User: The target is a STAS domain-containing protein from unclassified Picosynechococcus, and the binder is a nanobody.
Target sequence: MDINQQAVILRPNYTLVAPNLDGFWRSLHRAINDELSQEILVDLQQVEFIDSAAAVVLSQGTKLAEAHGKRLGCCGINSQVRMVLELTQMEQFVRIFENEAEFFTQTSQLFAA
Starting nanobody, numbered straight along the chain: QVQLVESGGGLVQAGGSLRLSCAASGRTSSIYISGWFRQAPGKEREFVAAIVSSDGSTYYADSVKGRFTISRDNAKNTVYLQMNSLKPEDTAVYYCAAFTLEPLSEGVVRLNHYWGQGTQVTVSS

Here is the predicted structure of the unmutated complex.
Amino acid sequence: MDINQQAVILRPNYTLVAPNLDGFWRSLHRAINDELSQEILVDLQQVEFIDSAAAVVLSQGTKLAEAHGKRLGCCGINSQVRMVLELTQMEQFVRIFENEAEFFTQTSQLFAA
Amino acid sequence: QVQLVESGGGLVQAGGSLRLSCAASGRTSSIYISGWFRQAPGKEREFVAAIVSSDGSTYYADSVKGRFTISRDNAKNTVYLQMNSLKPEDTAVYYCAAFTLEPLSEGVVRLNHYWGQGTQVTVSS
């Protein structure tokens, strides 16, 4: 049994806006530095709204993950969140998935090789 | 923490059917997603099918849609892969997988992978 391929999922259950981004950033940074995980997923399923500062934080997290040889993905976005991610060009840098299950079925194929 | 035991592989003629089983034991309540992957000689391991424990949602690789069906018997902690209309290109070692969740902190979880030993499926022309 081989369990050396792992992922970390962040599931914020609040609106991602400037006043609460420090806590989110700390969690994201910790996940990126987790030695056992090669994939980070931000599940926005419970997030009804983000602002442009939150999109910048996600872009910064994507760049940091790439610097660590890791991938960052997002899933569960609604139309408002999608619009902000598109306006900030976040879709150009982060894989967007429909849900957590889609992320893991595709990611596991990559790690299985 | 989770052990997976596969069964049901074998030799079958093209057009035939086969049913794989994967019995899970250990901390099975932590299983979030169960699935099947396969690896043919000289190829990378590829996704076949998955089922989500909480709502029963299913996902399939395009190459098997309409021919393969994943299902789960919660009482037996067993996941099945019904393979119909088998083709020679389905020949591979089939691996059962379980993905478990480990809480790290509020709103942060780690996903761990567990794999079975694999079972050979050979489809002759």
Every structure here is modelled and every effect on binding is a computed estimate, untested in the laboratory. The first edit is V109→Y, in CDR3. What does it do?

Expert: It is predicted to be tolerated, with affinity about the same, so the best design so far remains the start. V109 shares a backbone-backbone hydrogen bond with the target's I9 and packs against that residue. Y109 keeps the backbone bond but rests on the target's R11 instead, and the binder's L104 loses its contact with V8. Trading one packing partner for another may explain the even result.

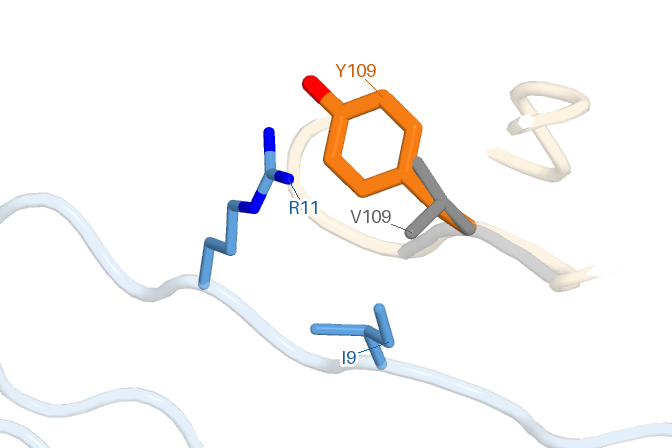
Close-up of V109→Y, with the old side chain in gray, the new one in orange and the target's I9 and R11 in blue. Dashes in these pictures mark polar contacts in a single prediction; some don't hold up in repeat predictions, and the text doesn't count them.

User: Next, from the same start, G107→L, also in CDR3. Does a large greasy side chain help there?

Expert: No, predicted affinity is lower, and G107 stays. Glycine has no side chain, and its contribution is a backbone-backbone hydrogen bond with the target's R11. L107 keeps that bond and adds packing on N13 and Y14. Elsewhere, the binder's F37 and F99 let go of S108, and R45 lets go of A112. One inference is that a bulky, greasy side chain gains little in a loop with polar residues such as R11 and N13.

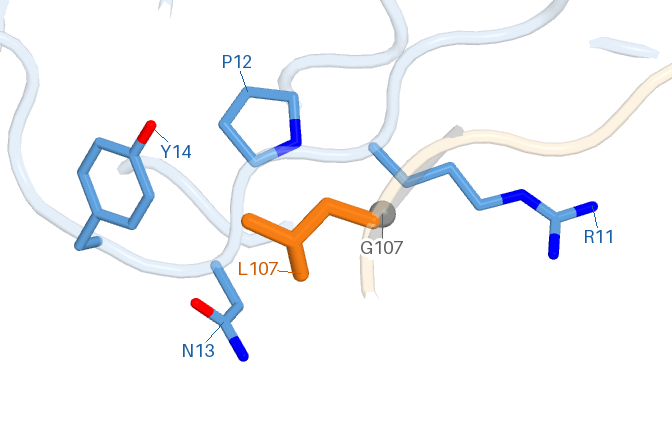
Close-up of G107→L, with the target's R11, P12, N13 and Y14.

User: And G107→T at the same position?

Expert: This one is predicted to strengthen binding, so T107 is carried forward. It keeps the backbone bond to R11 and packs on R11 and P12. The binder's R110 gains a hydrogen bond to Q6, while F37 and W115 now touch the target's F111. The contacts with S108 and A112 that leucine lost are lost here too, so they don't separate the two edits. A small side chain with a hydroxyl probably suits this polar loop better.

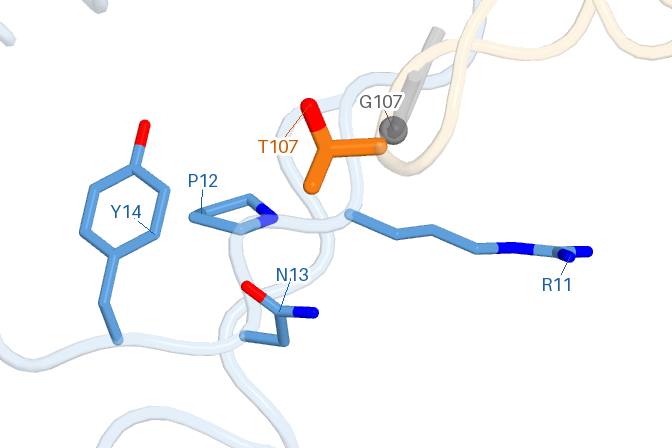
Close-up of G107→T, with the target's R11, P12, N13 and Y14.

User: Now three edits at once on that design: V52→E in CDR2 with F99→W and T107→I in CDR3.

Expert: Together they are predicted to be badly damaging, and none is kept. I107 holds the same contacts as T107, with R11 and P12. W99 has only a weak touch on F111, where F99 packed properly. E52, like V52, is merely near A101. Two hydrogen bonds also vanish: R110 to Q6, and H113 to the backbone of Q5. The negative charge of E52 may be unwelcome near the target's acidic E100 and E102, but no single edit can be blamed from this trio.

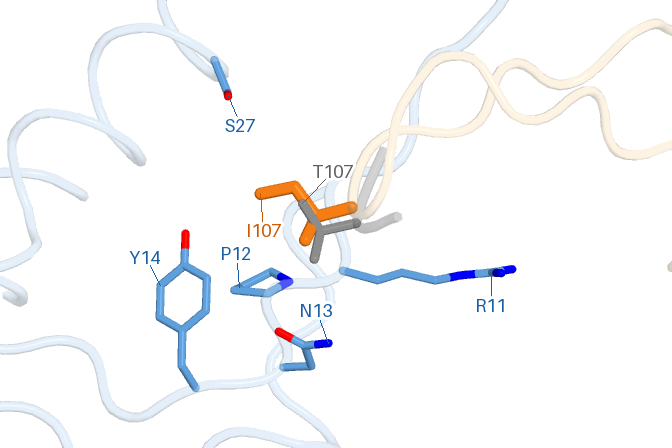
Close-up of T107→I, with the target's R11, P12, N13, Y14 and S27.

User: What about A50→Y, a single edit in CDR2?

Expert: Predicted affinity is much lower, so A50 stays. The small A50 lies near the target's T105 without really pressing on it. Y50 does pack, on both A101 and T105, yet the neighboring Y59 loses its hydrogen bond to N99 and its packing on A101. The likely reason is size: the new ring seems to take space that Y59 was using.

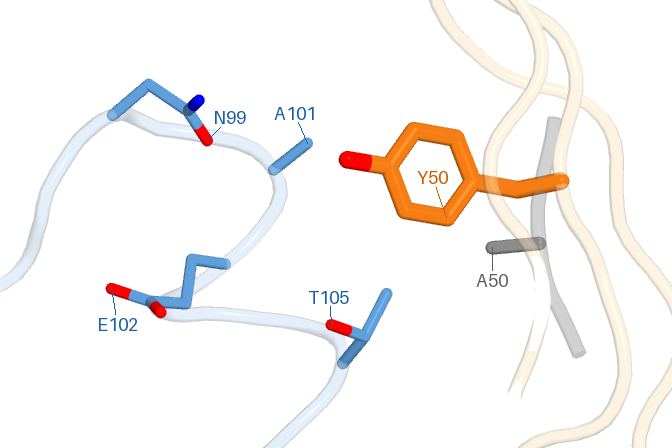
Close-up of A50→Y, with the target's N99, A101, E102 and T105.

User: Then Y59 itself, in CDR2. What if it becomes F, Y59→F?

Expert: The edit is predicted to weaken binding, and Y59 is retained. Tyrosine packs on A101 and hydrogen-bonds to N99; phenylalanine, lacking the hydroxyl, keeps only the packing. That lost bond is the one change the contacts show, though they can't prove it is the cause.

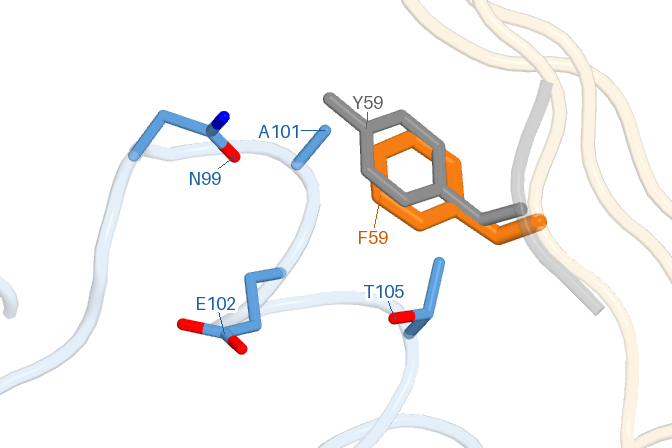
Close-up of Y59→F, with the target's N99, A101, E102 and T105.

User: Try a trio around it: I33→A in CDR1, plus A50→G and Y59→W in CDR2.

Expert: Binding is predicted to be far weaker, and all three edits are dropped. I33 and Y59 both pack on A101 in the best design so far, and A50 lies close to T105. After the change, the model can't place any of the three new side chains with confidence. Two of the edits shrink the side chain, which may leave this patch poorly filled, but the trio doesn't say how the damage is shared.

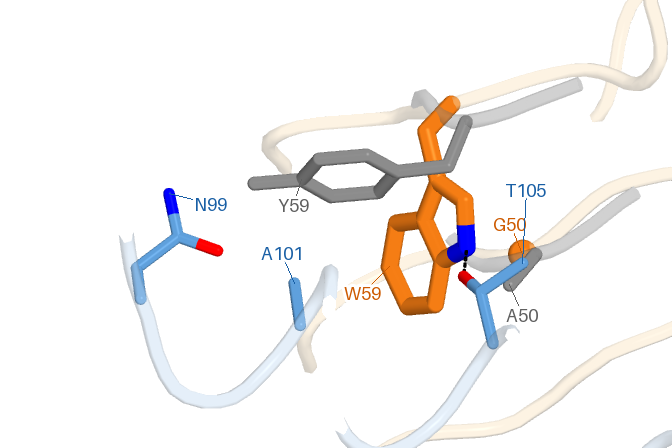
Close-up of Y59→W and A50→G, with the target's N99, A101 and T105.

User: Does Y59→W do the same on its own?

Expert: It is predicted to be damaging, but less severely than the trio, so Y59 stays again. W59 now has a clear position, packing on N99 and A101, but the hydrogen bond to N99 is gone. Tryptophan's extra bulk may fit poorly here. The trio's larger drop suggests that I33→A, A50→G or both add to the harm.

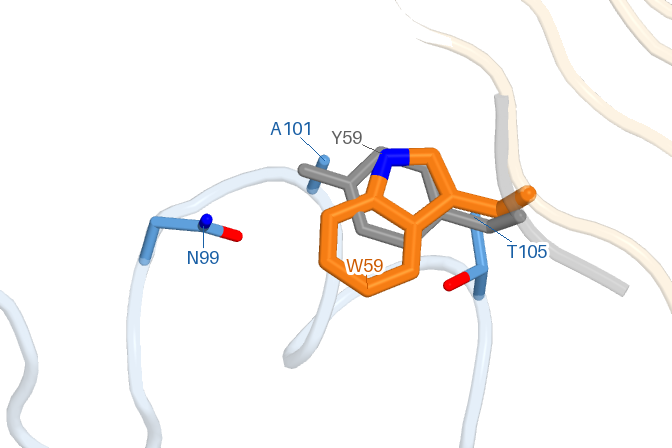
Close-up of Y59→W, with the target's N99, A101 and T105.

User: Back to CDR3, with F99→Y.

Expert: Predicted affinity barely moves, and F99 is kept. The ring's packing shifts from the target's F111 to its F104. Around it, contacts are exchanged: Y59 reaches T105 and L111 reaches I9, while Y32 no longer packs on E100. H113 swaps its side-chain hydrogen bond to Q5's backbone for a backbone-backbone one. Both side chains are aromatic, which fits the small effect.

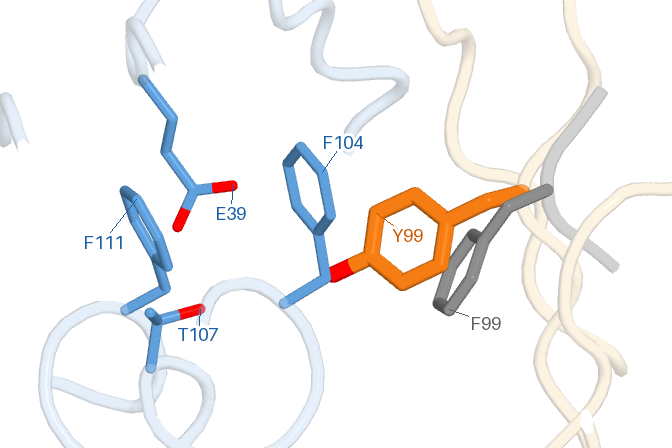
Close-up of F99→Y, with the target's E39, F104, T107 and F111.

User: Also in CDR3, L111→F swaps one greasy side chain for a larger one. Is that acceptable?

Expert: It is predicted to be severely damaging, so L111 remains. Leucine packs on A7 and F104, and its backbone pairs with A7. With phenylalanine, the model finds no dependable placement, and those contacts can't be counted on. The pocket is probably too tight for the larger ring.

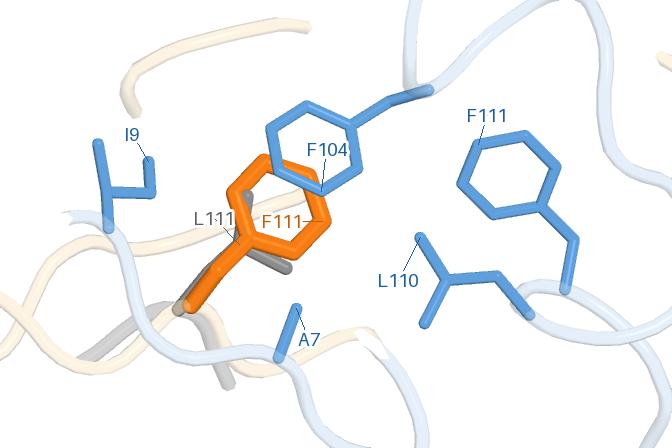
Close-up of L111→F, with the target's A7, I9, F104, L110 and F111.

User: Another CDR3 trio: L101→A/T107→Y/H113→F.

Expert: Predicted affinity falls a long way, and the best design so far is unchanged. Yet many contacts grow. Y107 keeps its backbone bond to R11, packs on P12, N13 and Y14, and hydrogen-bonds to N13. F113 packs on Q5, A7, F104 and F111. Against that, A101 of the binder loses L101's faint touch on I9 and R11, and R110 loses its hydrogen bond to Q6. These contacts don't account for so large a drop, nor do they show which edit is responsible.

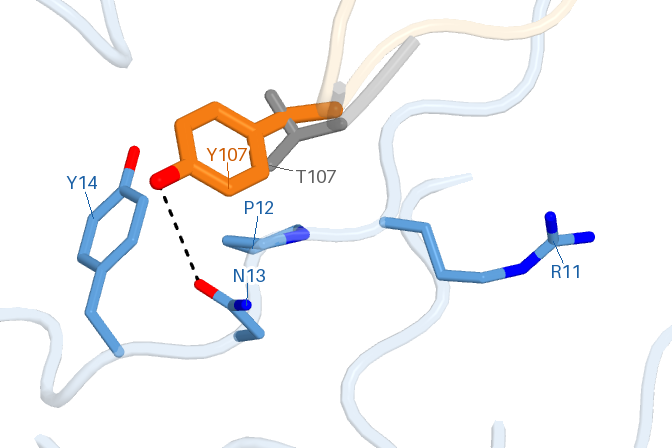
Close-up of T107→Y, with the target's R11, P12, N13 and Y14.

User: N112→F, in CDR3?

Expert: Tolerated, according to the prediction: affinity is about the same, and N112 stays. Asparagine hydrogen-bonds to the target's Q6, whereas F112 packs on it. Exchanging a polar contact for a greasy one seems to break even here.

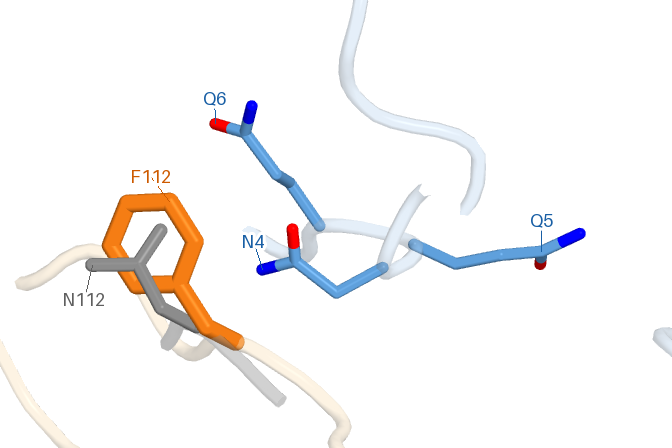
Close-up of N112→F, with the target's N4, Q5 and Q6.

User: Return to CDR2 with Y59→I.

Expert: This edit is predicted to be advantageous, and I59 joins T107 in the best design so far. I59 gives up the hydrogen bond to N99 but packs on A101 and E102. H113 now pairs with Q5 through its backbone rather than its side chain, and F37 and W115 lose F111. So the bond to N99 isn't essential. A compact, greasy side chain may simply suit the spot beside A101 better than the flat rings of F and W.

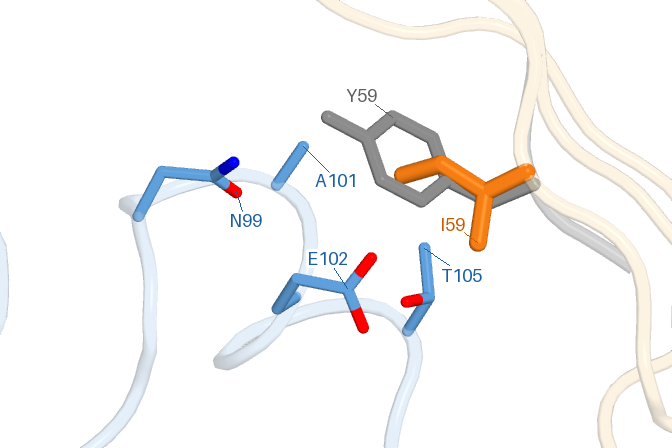
Close-up of Y59→I, with the target's N99, A101, E102 and T105.

User: On that design, N112→V?

Expert: Little changes in predicted affinity, and N112 is kept. As with phenylalanine, the hydrogen bond to Q6 gives way to packing on it, so this position appears indifferent to the trade.

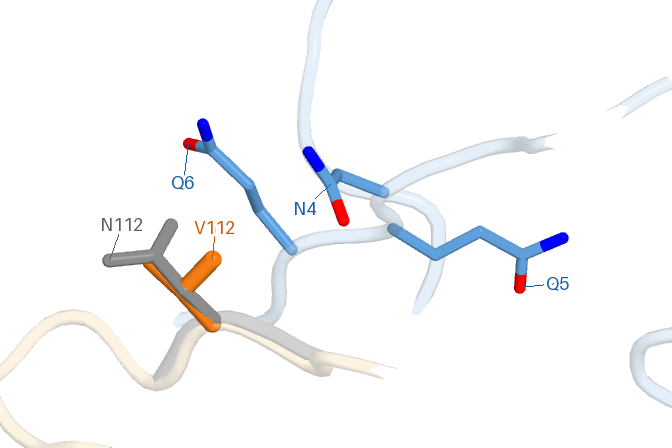
Close-up of N112→V, with the target's N4, Q5 and Q6.

User: What does Y32→G do, in CDR1?

Expert: It is predicted to weaken binding, so Y32 stays. Tyrosine both hydrogen-bonds to E100 and packs on it; glycine has no side chain to do either. New contacts from V108 to L10, V109 to I9 and H113 to F111 apparently don't make up for that loss.

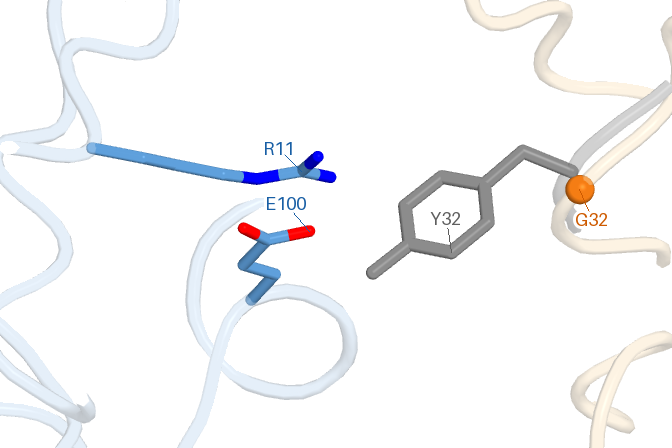
Close-up of Y32→G, with the target's R11 and E100.

User: And F99→N/N112→V/H113→F, all in CDR3?

Expert: Predicted affinity is higher, and all three edits are carried forward. N99 still packs on F104. V112 loses the hydrogen bond to Q6 but packs on N4 and Q6. F113 packs on Q6, A7 and F104, keeps the backbone pairing with Q5 and adds a backbone hydrogen bond to N4. Y32 stops packing on E100. The greasy F113 may benefit from A7 and F104, but F99→N and H113→F were never tried alone, and N112→V alone was neutral.

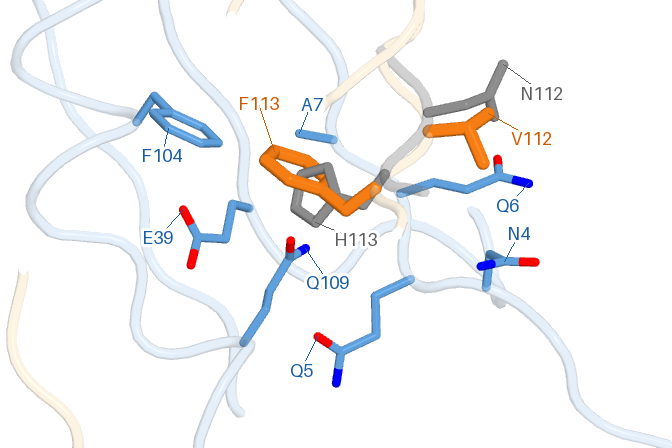
Close-up of H113→F and N112→V, with the target's N4, Q5, Q6, A7, E39, F104 and Q109.

User: Which design comes out on top once all the edits are tried?

Expert: The last one, carrying Y59→I, F99→N, G107→T, N112→V and H113→F. Its predicted affinity is far higher than the start's, and its modelled interface is confident.
Final sequence: QVQLVESGGGLVQAGGSLRLSCAASGRTSSIYISGWFRQAPGKEREFVAAIVSSDGSTIYADSVKGRFTISRDNAKNTVYLQMNSLKPEDTAVYYCAANTLEPLSETVVRLVFYWGQGTQVTVSS

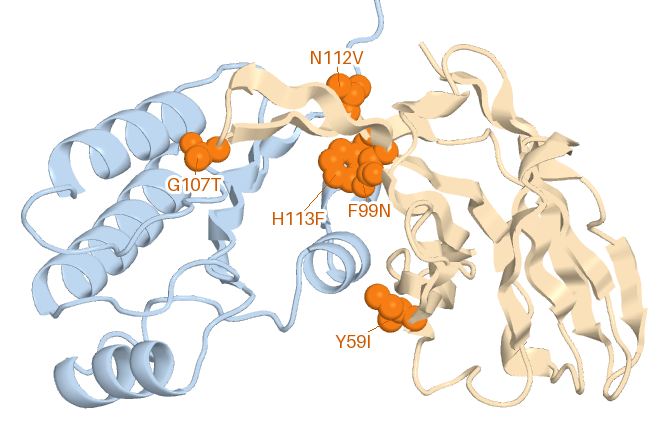
The whole final complex, with the target in pale blue, the binder in pale orange and the side chains that differ from the start as orange spheres.

User: So what does this target want from a binder?

Expert: The predictions favor a CDR3 that runs along the target's Q5 to R11 stretch, with backbone hydrogen bonds from positions 107, 109, 111 and 113. At 107, a small polar threonine does better than glycine or leucine. At 111, keep leucine and avoid phenylalanine. Position 109 accepts valine or tyrosine, and 112 accepts asparagine, phenylalanine or valine. R110 forms a salt bridge with D34 in the final model; it was never varied, so keeping it is simply prudent.

At 113, phenylalanine looks promising beside A7 and F104, but it appears in one trio that gained and one that lost. Position 99 takes F or Y equally; N is supported only as part of the successful trio.

Around A101 and T105, favor a compact, greasy isoleucine at 59 over aromatic rings, and a small alanine at 50, never a bulky tyrosine. Keeping I33 is sensible, though its loss was tested only in company. In CDR1, Y32 earns its place through its hydrogen bond to E100. Near that acidic stretch, be wary of adding negative charge, a caution that rests on a single combined design.